Profilin and an antibody Fv: changes at the binding site, one mutant at a time

The target is a profilin from Pancrustacea, the group that joins insects and crustaceans; profilins are small proteins that bind actin and help control its assembly into filaments. The binder is an antibody Fv, made of a heavy-chain variable domain (HC) and a light-chain variable domain (LC). Every structure and every change in binding described here is a computer model's prediction, and none of it has been measured.

Target sequence: MSWQDYVDKQLLASKCVTKAAIAGHDGNLWAKSDGFEVSKDELAKLLQGFDSQELLTSSGVTLAGIKYIYLSGTDRVIRAKSAKVGVHCMKTTQTIVVSLYEDPIQPQQAASVVEKLGDYLLTCGY
Starting design, HC then LC: VH: QVQLQESGPGLVKPSETLSLTCTVSGGSISDPNYLWGWIRQPPGKGLEWIGSISGSGRTLYNPSLKSRVTISVDTSKNQFSLKMNSMTAADTAVYYCARIIRLTTPSPDGNPVLYIDYWGQGTLVTVSS VL: QSALTQPPSVSGAPGQRVAISCTGSSANIGAGSPVHWYQQLPRTAPKLLIYGNDKRPSGVPDRFSGSQSGTSASLVITGLQPEDEADYFCQSFDFSLTAEVFGTGTKVTVL

The predicted pose of the binder on its target:
């Protein structure tokens, strides 16, 4: 089993997210969906935003070169949106799970899938 | 070297609450490499996972039991506990506590794995009027 | 309905090979969740036999081996011995349930 299997089989196969990535807190991608090129700088800013939401409320959330307006967050979850595309990200002990979803997928559907995977990773110490 | 010992009543009346405690010796319940779990086995039947807890108190529950189960940890006594409300005859089983090891390699080559490396001896709980 | 299904029983003569299947789904084994195996001797607690699909803890003989393919896993016992007569359970994580799940259990009988 690989980190790519979590992206493909748990996130994308659910049909509740359209793009996804899993990265380490050092900003390196461990797995991603095709064409979802999230940069190290984008991940570093996102990671900082879990602790300091002001960074994201002022500058937004940028993923794969596209800027999303920050909606809400906690120390573990960040939500953002641009037009018909939503963002749901979850931080775990060693990873960050990044996902996009599009209409007609509801925000709660993406949240459920991403956070179930994130909770599993947290249980495993990731 | 680690030992897990279940304690609690062997007989519970229908509709009452089961309360079990697992005492951990030969190791620390706060060790971040481990989770602490409850599993049950009805006589002559298979194993059912009830839930787990970390030393910091983070829980995960079997969704079929979640509405009536609470797992807690007492780090000062090196113990974790199970409460299960609204017991019925179907809840008659041997209840095991368990130590769950996590294989956590901090790298992209790591593989998330959870498995039970030590089981308690088990304690029979009978639900009968 | 159990998320992991095993045959209720298998049997073999001493020295023979037996295999125990653990059939799951795309929500558990097929999602890449590792499979673990436990041996339960009569009137005892289970003990770990195989972890991470195919790894043996110290003290488990090499006649026990595990494998995983697709949505299923298998435990193989070669050189079957009388002391292998026990119940065997697989275990994996189910992402749809967000729960650990055990297989239905297999009784191995040595003839």
């Amino acid at each position: 089993m690989s980190w790519q299997d979590y992206v493909d089989k748990q996130l994308l196969a659910s049909k509740c997210v359209t793009k996804a990535a899993i990265a380490g807190h050092d900003g390196n991608l461990w797995a991603k969906s095709d064409g979802f090129e999230v940069s190290k700088d984008e991940l570093a800013k996102l990671l900082q935003g879990f602790d300091s939401q002001e960074l994201l409320t002022s500058s937004g959330v940028t993923l794969a070169g596209i800027k999303y307006i920050y909606l809400s967050g906690t120390d573990r979850v960040i939500r953002a949106k641009s037009a018909k595309v939503g963002v749901h990200c979850m931080k775990t002990t060693q990873t960050i799970v990044v996902s996009l979803y599009e209409d007609p997928i509801q925000p709660q559907q993406a949240a459920s899938v991403v956070e179930k995977l994130g909770d599993y990773l947290l249980t495993c110490g990731y | 070297q680690v030992q897990l010992q279940e304690s609690g009543p062997g007989l519970v009346k229908p509709s009452e609450t089961l309360s079990l405690t697992c005492t951990v010796s030969g190791g620390s319940i706060s060790d971040p490499n481990y989770l602490w779990g409850w599993i049950r086995q009805p006589p002559g039947k298979g194993l059912e996972w009830i839930g787990s807890i970390s030393g910091s108190g983070r829980t995960l529950y079997n969704p079929s039991l979640k509405s009536r189960v609470t797992i807690s940890v007492d780090t000062s006594k090196n113990q974790f506990s199970l409460k299960m409300n609204s017991m019925t005859a179907a809840d008659t089983a041997v209840y095991y506590c368990a130590r769950i090891i996590r294989l956590t390699t901090p790298s992209p080559d790591g593989n998330p794995v959870l498995y039970i490396d030590y089981w308690g001896q088990g304690t029979l709980v009978t639900v009968s009027s | 309905q159990s998320a992991l299904t095993q045959p209720p029983s298998v049997s073999g003569a001493p020295g023979q090979r037996v295999a125990i299947s653990c059939t799951g789904s795309s929500a558990n084994i097929g999602a890449g969740s590792p499979v673990h195996w436990y041996q339960q001797l009569p009137r005892t607690a289970p003990k770990l036999l195989i972890y991470g699909n195919d790894k043996r803890p110290s003290g488990v003989p090499d006649r026990f081996s595990g494998s995983q393919s697709g949505t299923s896993a298998s435990l193989v016992i070669t050189g079957l011995q009388p002391e292998d007569e026990a119940d065997y359970f697989c275990q994996s994580f189910d992402f749809s349930l967000t729960a650990e799940v055990f297989g239905t259990g297999t009784k191995v009988t040595v003839l």

Residues are numbered sequentially along each chain, not by an antibody scheme. The site on profilin is built mostly from two helical stretches, one near the start of the chain (Trp3, Asp5, Tyr6, Lys9, Gln10) and one near its end (Lys116 to Cys124). Around them lie Met1, Ser2, Trp30, Arg76, Gln94, Gly125 and Tyr126. It is a largely aromatic and greasy surface with some charge at its edges. In the starting model the long CDR-H3 loop does most of the work, with Pro112 set among Trp3, Tyr6, Tyr120, Cys124 and Tyr126. HC Arg58 forms a salt bridge with Asp119, and two LC phenylalanines, Phe93 and Phe95, rest against Tyr120.

The first mutant carried HC P112F, at the CDR-H3 proline that sits among those aromatic residues. Predicted affinity fell sharply, and the starting design remained the running best. The model gave no reliable placement for the new side chain, so its contacts can't be read. A likely reason is size: phenylalanine is much bulkier than proline, and the space between the target's rings may not admit it.

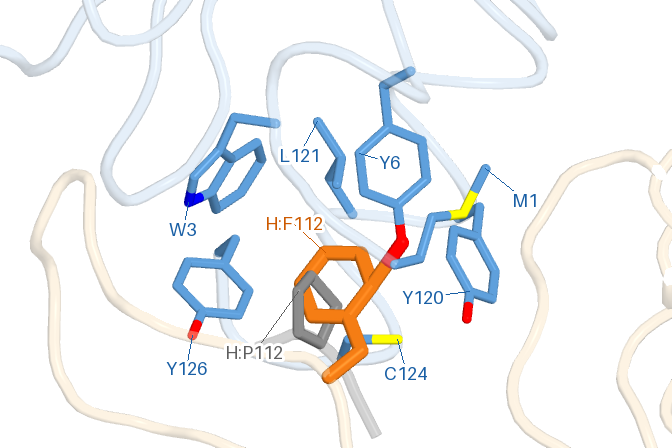
Close-up of HC P112F near target residues Trp3, Tyr6, Tyr120 and Tyr126, with the old side chain in gray, the new one in orange and the target's residues in blue. Dashes in these pictures mark polar contacts in a single prediction; the text follows the consensus of the predictions, so the two can differ.

The next mutant changed the neighboring residue, HC N111Y. Asn111 had only slight contact with the target's Met1 and Tyr126. The edit was predicted to be beneficial, and it became part of the running best. The tyrosine's backbone now hydrogen-bonded to Tyr126. That bond doesn't involve the side chain, so it doesn't show directly why tyrosine is preferred; a large aromatic group may simply suit this greasy surface better than a small polar one.

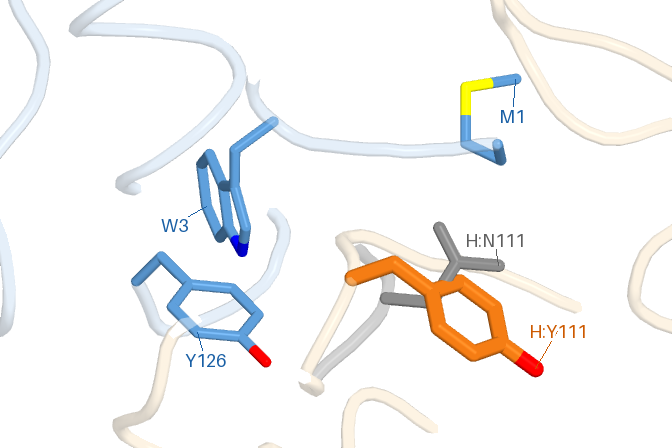
Close-up of HC N111Y near target residues Met1, Trp3 and Tyr126.

Two edits came together in the following mutant: HC Y111H, at the position just changed, and LC F95T in CDR-L3. Tyr111 supplied the backbone bond to Tyr126, while Phe95 lay against Tyr6, Gln10 and Tyr120. The pair was predicted to be severely damaging and was not kept. Neither new residue was placed reliably, and the two effects can't be separated. Threonine is smaller than phenylalanine and has no ring, so lost aromatic contact is one plausible contributor.

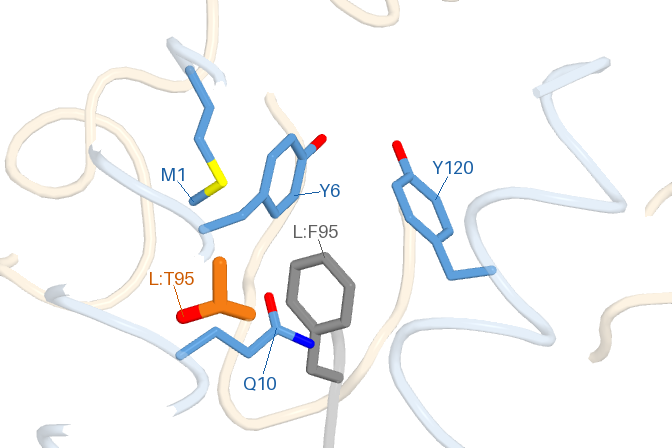
Close-up of LC F95T near target residues Met1, Tyr6, Gln10 and Tyr120.

HC T104S and HC Y111F were then tried together. Thr104 hydrogen-bonded to Gln94 and touched Gly125 and Tyr126; Tyr111 still offered its backbone bond to Tyr126. This mutant ranked lower than the running best, which stood. Ser104 kept its contact with Gly125 and Tyr126 but lost the bond to Gln94. Phe111 kept the backbone bond and lay against Met1, Ser2 and Tyr6. The missing polar contact with Gln94 may account for some of the predicted loss, though the pair leaves each edit's share unknown.

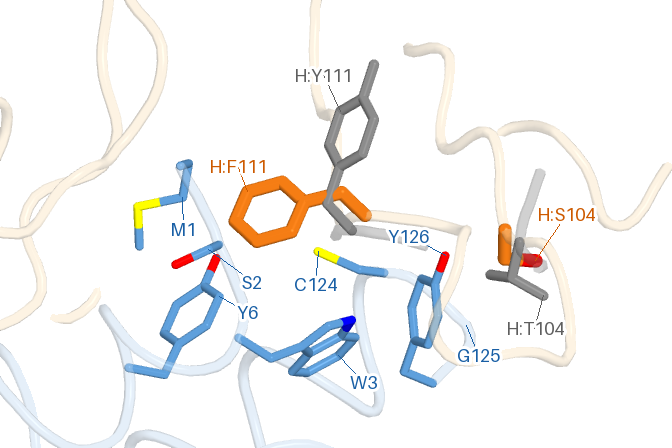
Close-up of HC Y111F and HC T104S near target residues Met1, Tyr6, Gly125 and Tyr126.

Another pair joined HC V113A to LC F95W. Val113 made only light contact with Cys124, and Phe95 had the same three neighbors as before. By the score the mutant was inferior, and the running best was unchanged. Yet Trp95 kept Tyr6, Gln10 and Tyr120, added Leu117, and gained a backbone hydrogen bond to Lys116, while Ala113 still grazed Cys124. The contacts don't explain the predicted drop.

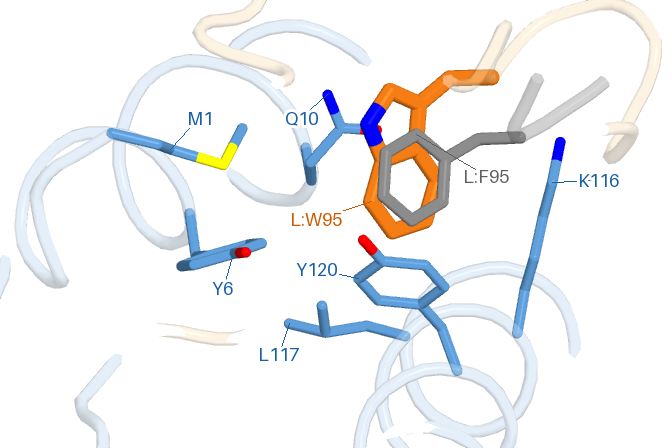
Close-up of LC F95W near target residues Tyr6, Gln10, Lys116, Leu117 and Tyr120.

The next mutant combined HC S107G in CDR-H3 with LC F93Y in CDR-L3. Ser107 had little contact with Trp3 and Trp30, and Phe93 rested on Tyr120. Predicted affinity rose, and both edits were carried forward. Gly107 now made a backbone hydrogen bond to Gln94, its neighbor Pro108 made one to Trp3, and Tyr93 stayed against Tyr120. Glycine's lack of a side chain may have let the loop settle closer to the target, but nothing here isolates it from the light-chain edit.

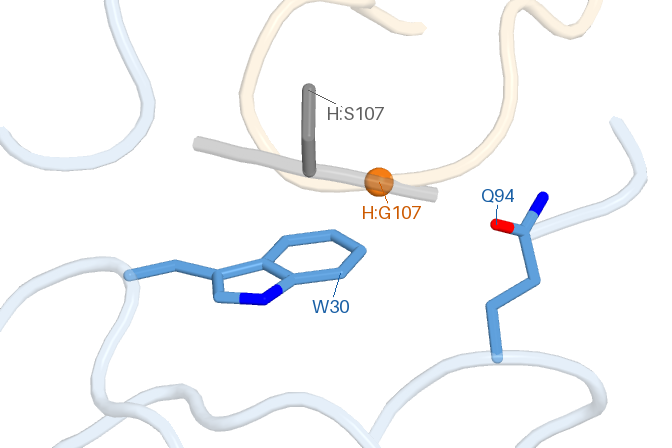
Close-up of HC S107G near target residues Trp30 and Gln94.

Position 107 changed again in a mutant with HC G107R and HC L114P. Gly107 held the backbone bond to Gln94, and Leu114 lay against Thr123 and Cys124. The pair was predicted to be strongly deleterious, so the running best kept both original residues. With no trustworthy placement for either replacement, the cause stays open. Arginine is far larger than glycine, and proline offers less greasy surface than leucine, so either could have contributed.

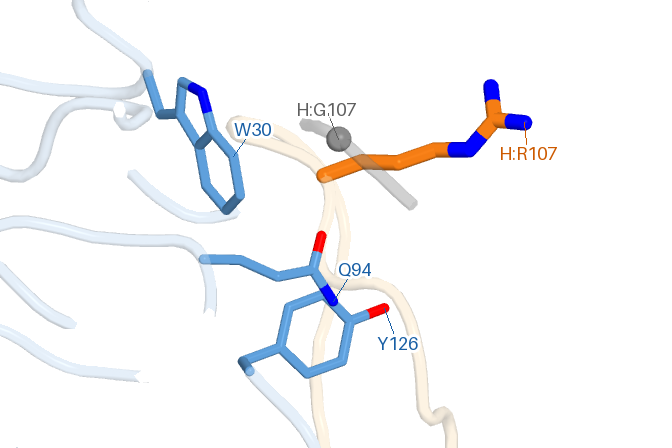
Close-up of HC G107R, laid onto the earlier design's pose, near target residues Trp30, Gln94 and Tyr126.

HC P108T came alone. Pro108 touched Trp30 with its side chain and hydrogen-bonded to Trp3 through its backbone. The mutant ranked far lower, and the proline stayed. Thr108 still touched Trp30 but no longer bonded to Trp3; Gly107 took over that bond and gave up its own to Gln94. Proline is the more rigid residue, and losing it probably let this part of the loop shift.

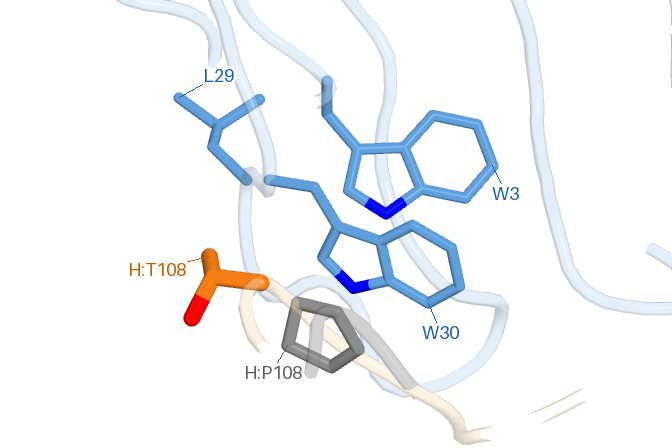
Close-up of HC P108T near target residues Trp3, Leu29 and Trp30.

Next came HC L60Y in CDR-H2 with LC S33V in CDR-L1. Leu60 lay against Thr123, and Ser33 had slight contact with Met1. The pair was predicted to be advantageous, and both edits joined the running best. Tyr60 stayed on Thr123, while Val33 came lightly near Tyr6 and Tyr120. Elsewhere, HC Pro112 reached Leu121, HC Leu114 reached Tyr120 and LC Phe95 reached Lys116, although HC Arg58 lost its contact with Leu122. The predicted gain may come from this closer greasy packing, but it can't be assigned to either edit.

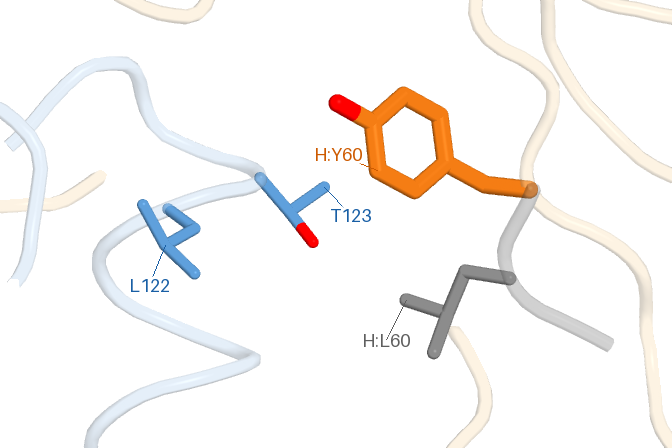
Close-up of HC L60Y near target residues Leu122 and Thr123.

HC P108L was then paired with LC G32R. Pro108 had its contacts with Trp3 and Trp30, and Gly32 lay loosely near Met1, Asp5, Tyr6 and Lys9. Predicted affinity fell, and neither edit was kept. Leu108 preserved both of the proline's contacts. Arg32 formed a salt bridge with Asp5, but its positive charge also sat close to that of Lys9, and LC Phe95 lost Tyr6. That repulsion may have offset the salt bridge, though the proline change could matter as well.

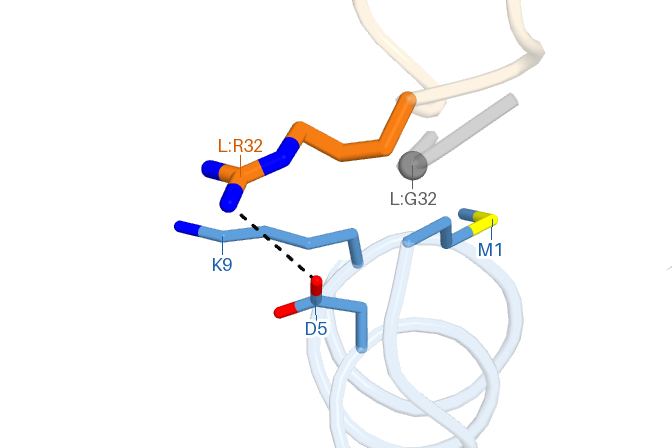
Close-up of LC G32R near target residues Met1, Asp5 and Lys9.

A mutant with HC D31N in CDR-H1 and HC L103Y in CDR-H3 followed. Asp31 had no lasting contact with the target, and Leu103 lay against Tyr126. The pair was predicted to be neutral, and the running best stood. Tyr103 stayed on Tyr126. HC Arg102 added a side-chain hydrogen bond to the backbone of Leu122, and LC Phe95 a backbone bond to Lys116, with no clear predicted benefit. Leucine and tyrosine can both offer greasy surface to a ring, which may be why little changed.

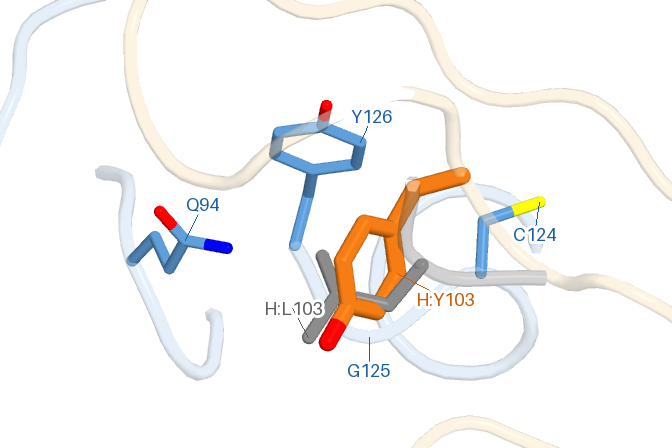
Close-up of HC L103Y near target residues Gln94, Cys124, Gly125 and Tyr126.

HC V113L tested position 113 by itself. Val113 had only light contact with Tyr120 and Cys124. The score hardly moved, and valine was retained. Leu113 lightly met Met1 and Cys124, while HC Leu114 lost its contact with Tyr120. A side chain so little engaged with the target probably has little influence on binding.

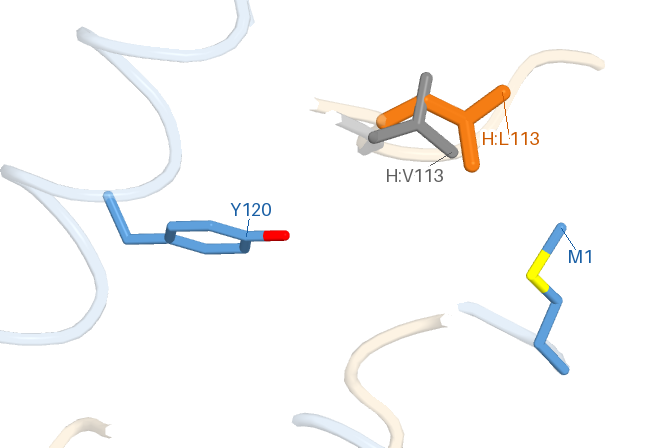
Close-up of HC V113L near target residues Met1 and Tyr120.

The same valine was replaced in HC V113R, a far larger change in character. This too was predicted to be tolerated without a clear gain or loss, and the running best did not change. Arg113 kept the light contact with Tyr120 and Cys124. HC Pro112 gained a backbone hydrogen bond to Tyr120, and HC Leu114 again lost its packing there. Even a long, charged side chain seems to be accommodated, which fits a position at the margin of the contact.

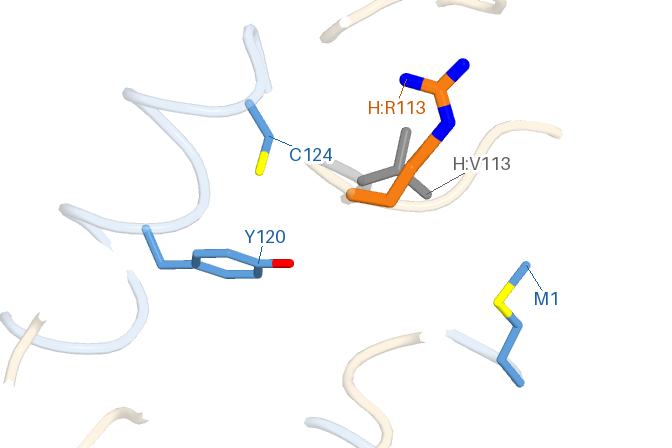
Close-up of HC V113R near target residues Met1, Tyr120 and Cys124.

HC L103Y returned, now beside LC P34L in CDR-L1. Leu103 lay against Tyr126 and Pro34 against Met1. The mutant ranked level with the running best and did not replace it. Both new residues kept their predecessors' neighbors. HC Arg102 again bonded to the backbone of Leu122, while HC Pro112 lost Leu121. Exchanging one greasy contact for another may explain the small effect.

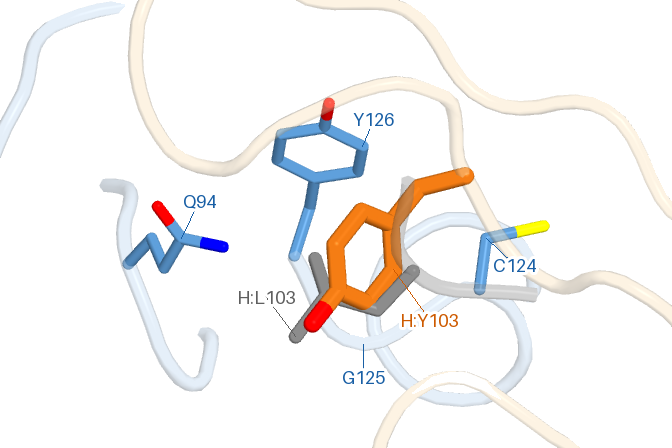
Close-up of HC L103Y, again near target residues Gln94, Cys124, Gly125 and Tyr126.

HC T105L and HC G107L were introduced together. Thr105 made a backbone hydrogen bond to Tyr126, and Gly107 one to Gln94. Predicted affinity dropped steeply, and both edits were discarded. Leu105 kept its backbone bond. Leu107 packed against Trp30, Gln94 and Tyr126, but HC Pro108 lost its contacts with both Trp3 and Trp30. The bulk of Leu107 may have pushed the proline aside, although the paired edit prevents a firm assignment.

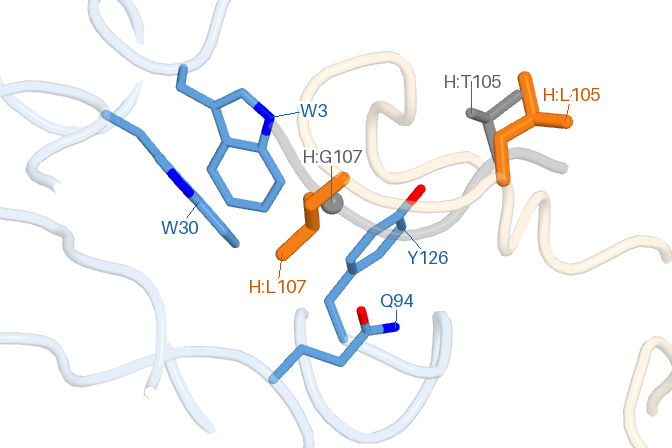
Close-up of HC G107L and HC T105L near target residues Trp3, Trp30, Gln94 and Tyr126.

That was the last mutant. The overall best is therefore the design with HC N111Y, S107G and L60Y and LC F93Y and S33V, which is predicted to bind far better than the start. In its model, Tyr111 lies against Met1, Ser2 and Tyr6, and also hydrogen-bonds to Tyr6.

Final design, HC then LC: VH: QVQLQESGPGLVKPSETLSLTCTVSGGSISDPNYLWGWIRQPPGKGLEWIGSISGSGRTYYNPSLKSRVTISVDTSKNQFSLKMNSMTAADTAVYYCARIIRLTTPGPDGYPVLYIDYWGQGTLVTVSS VL: QSALTQPPSVSGAPGQRVAISCTGSSANIGAGVPVHWYQQLPRTAPKLLIYGNDKRPSGVPDRFSGSQSGTSASLVITGLQPEDEADYFCQSYDFSLTAEVFGTGTKVTVL

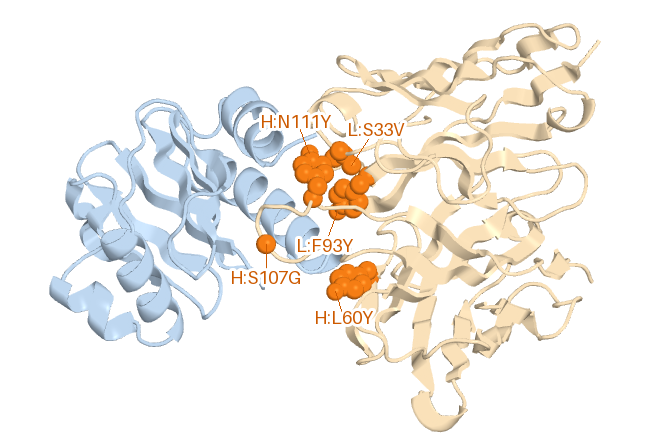
The whole final complex, with the target in pale blue, the binder in pale orange, and the side chains that differ from the start as orange spheres.

The predictions favor a binder that meets this target's aromatic surface with a well-shaped CDR-H3. At HC 112, in the middle of the rings, they favor compact proline over phenylalanine. At HC 108 they also favor proline: threonine alone was costly, and leucine was in a pair that fell. HC 107 seems to want glycine, since arginine and leucine each appeared in pairs that ranked far lower, though neither was tested alone. At HC 111, tyrosine was better than asparagine, while histidine and phenylalanine were seen only in losing pairs.

On the light chain, Phe95 looks worth keeping against Tyr6, Gln10 and Tyr120, with the caution that threonine and tryptophan were each tried beside another edit. An aromatic residue at LC 93 suits Tyr120, and tyrosine there was part of a winning pair, as was tyrosine at HC 60 against Thr123. HC Arg102 and Leu114 contact the end of the second helix; the arginine was never varied, and proline at 114 was tried only in a losing pair. HC 103 accepted leucine or tyrosine, and HC 113 accepted valine, leucine or arginine, so these positions offer freedom more than gain. The main things to avoid are bulk at HC 107 and 112, loss of the proline at HC 108, and positive charge near Lys9 without a clear net benefit. More contacts alone are a poor guide, as the tryptophan at LC 95 showed.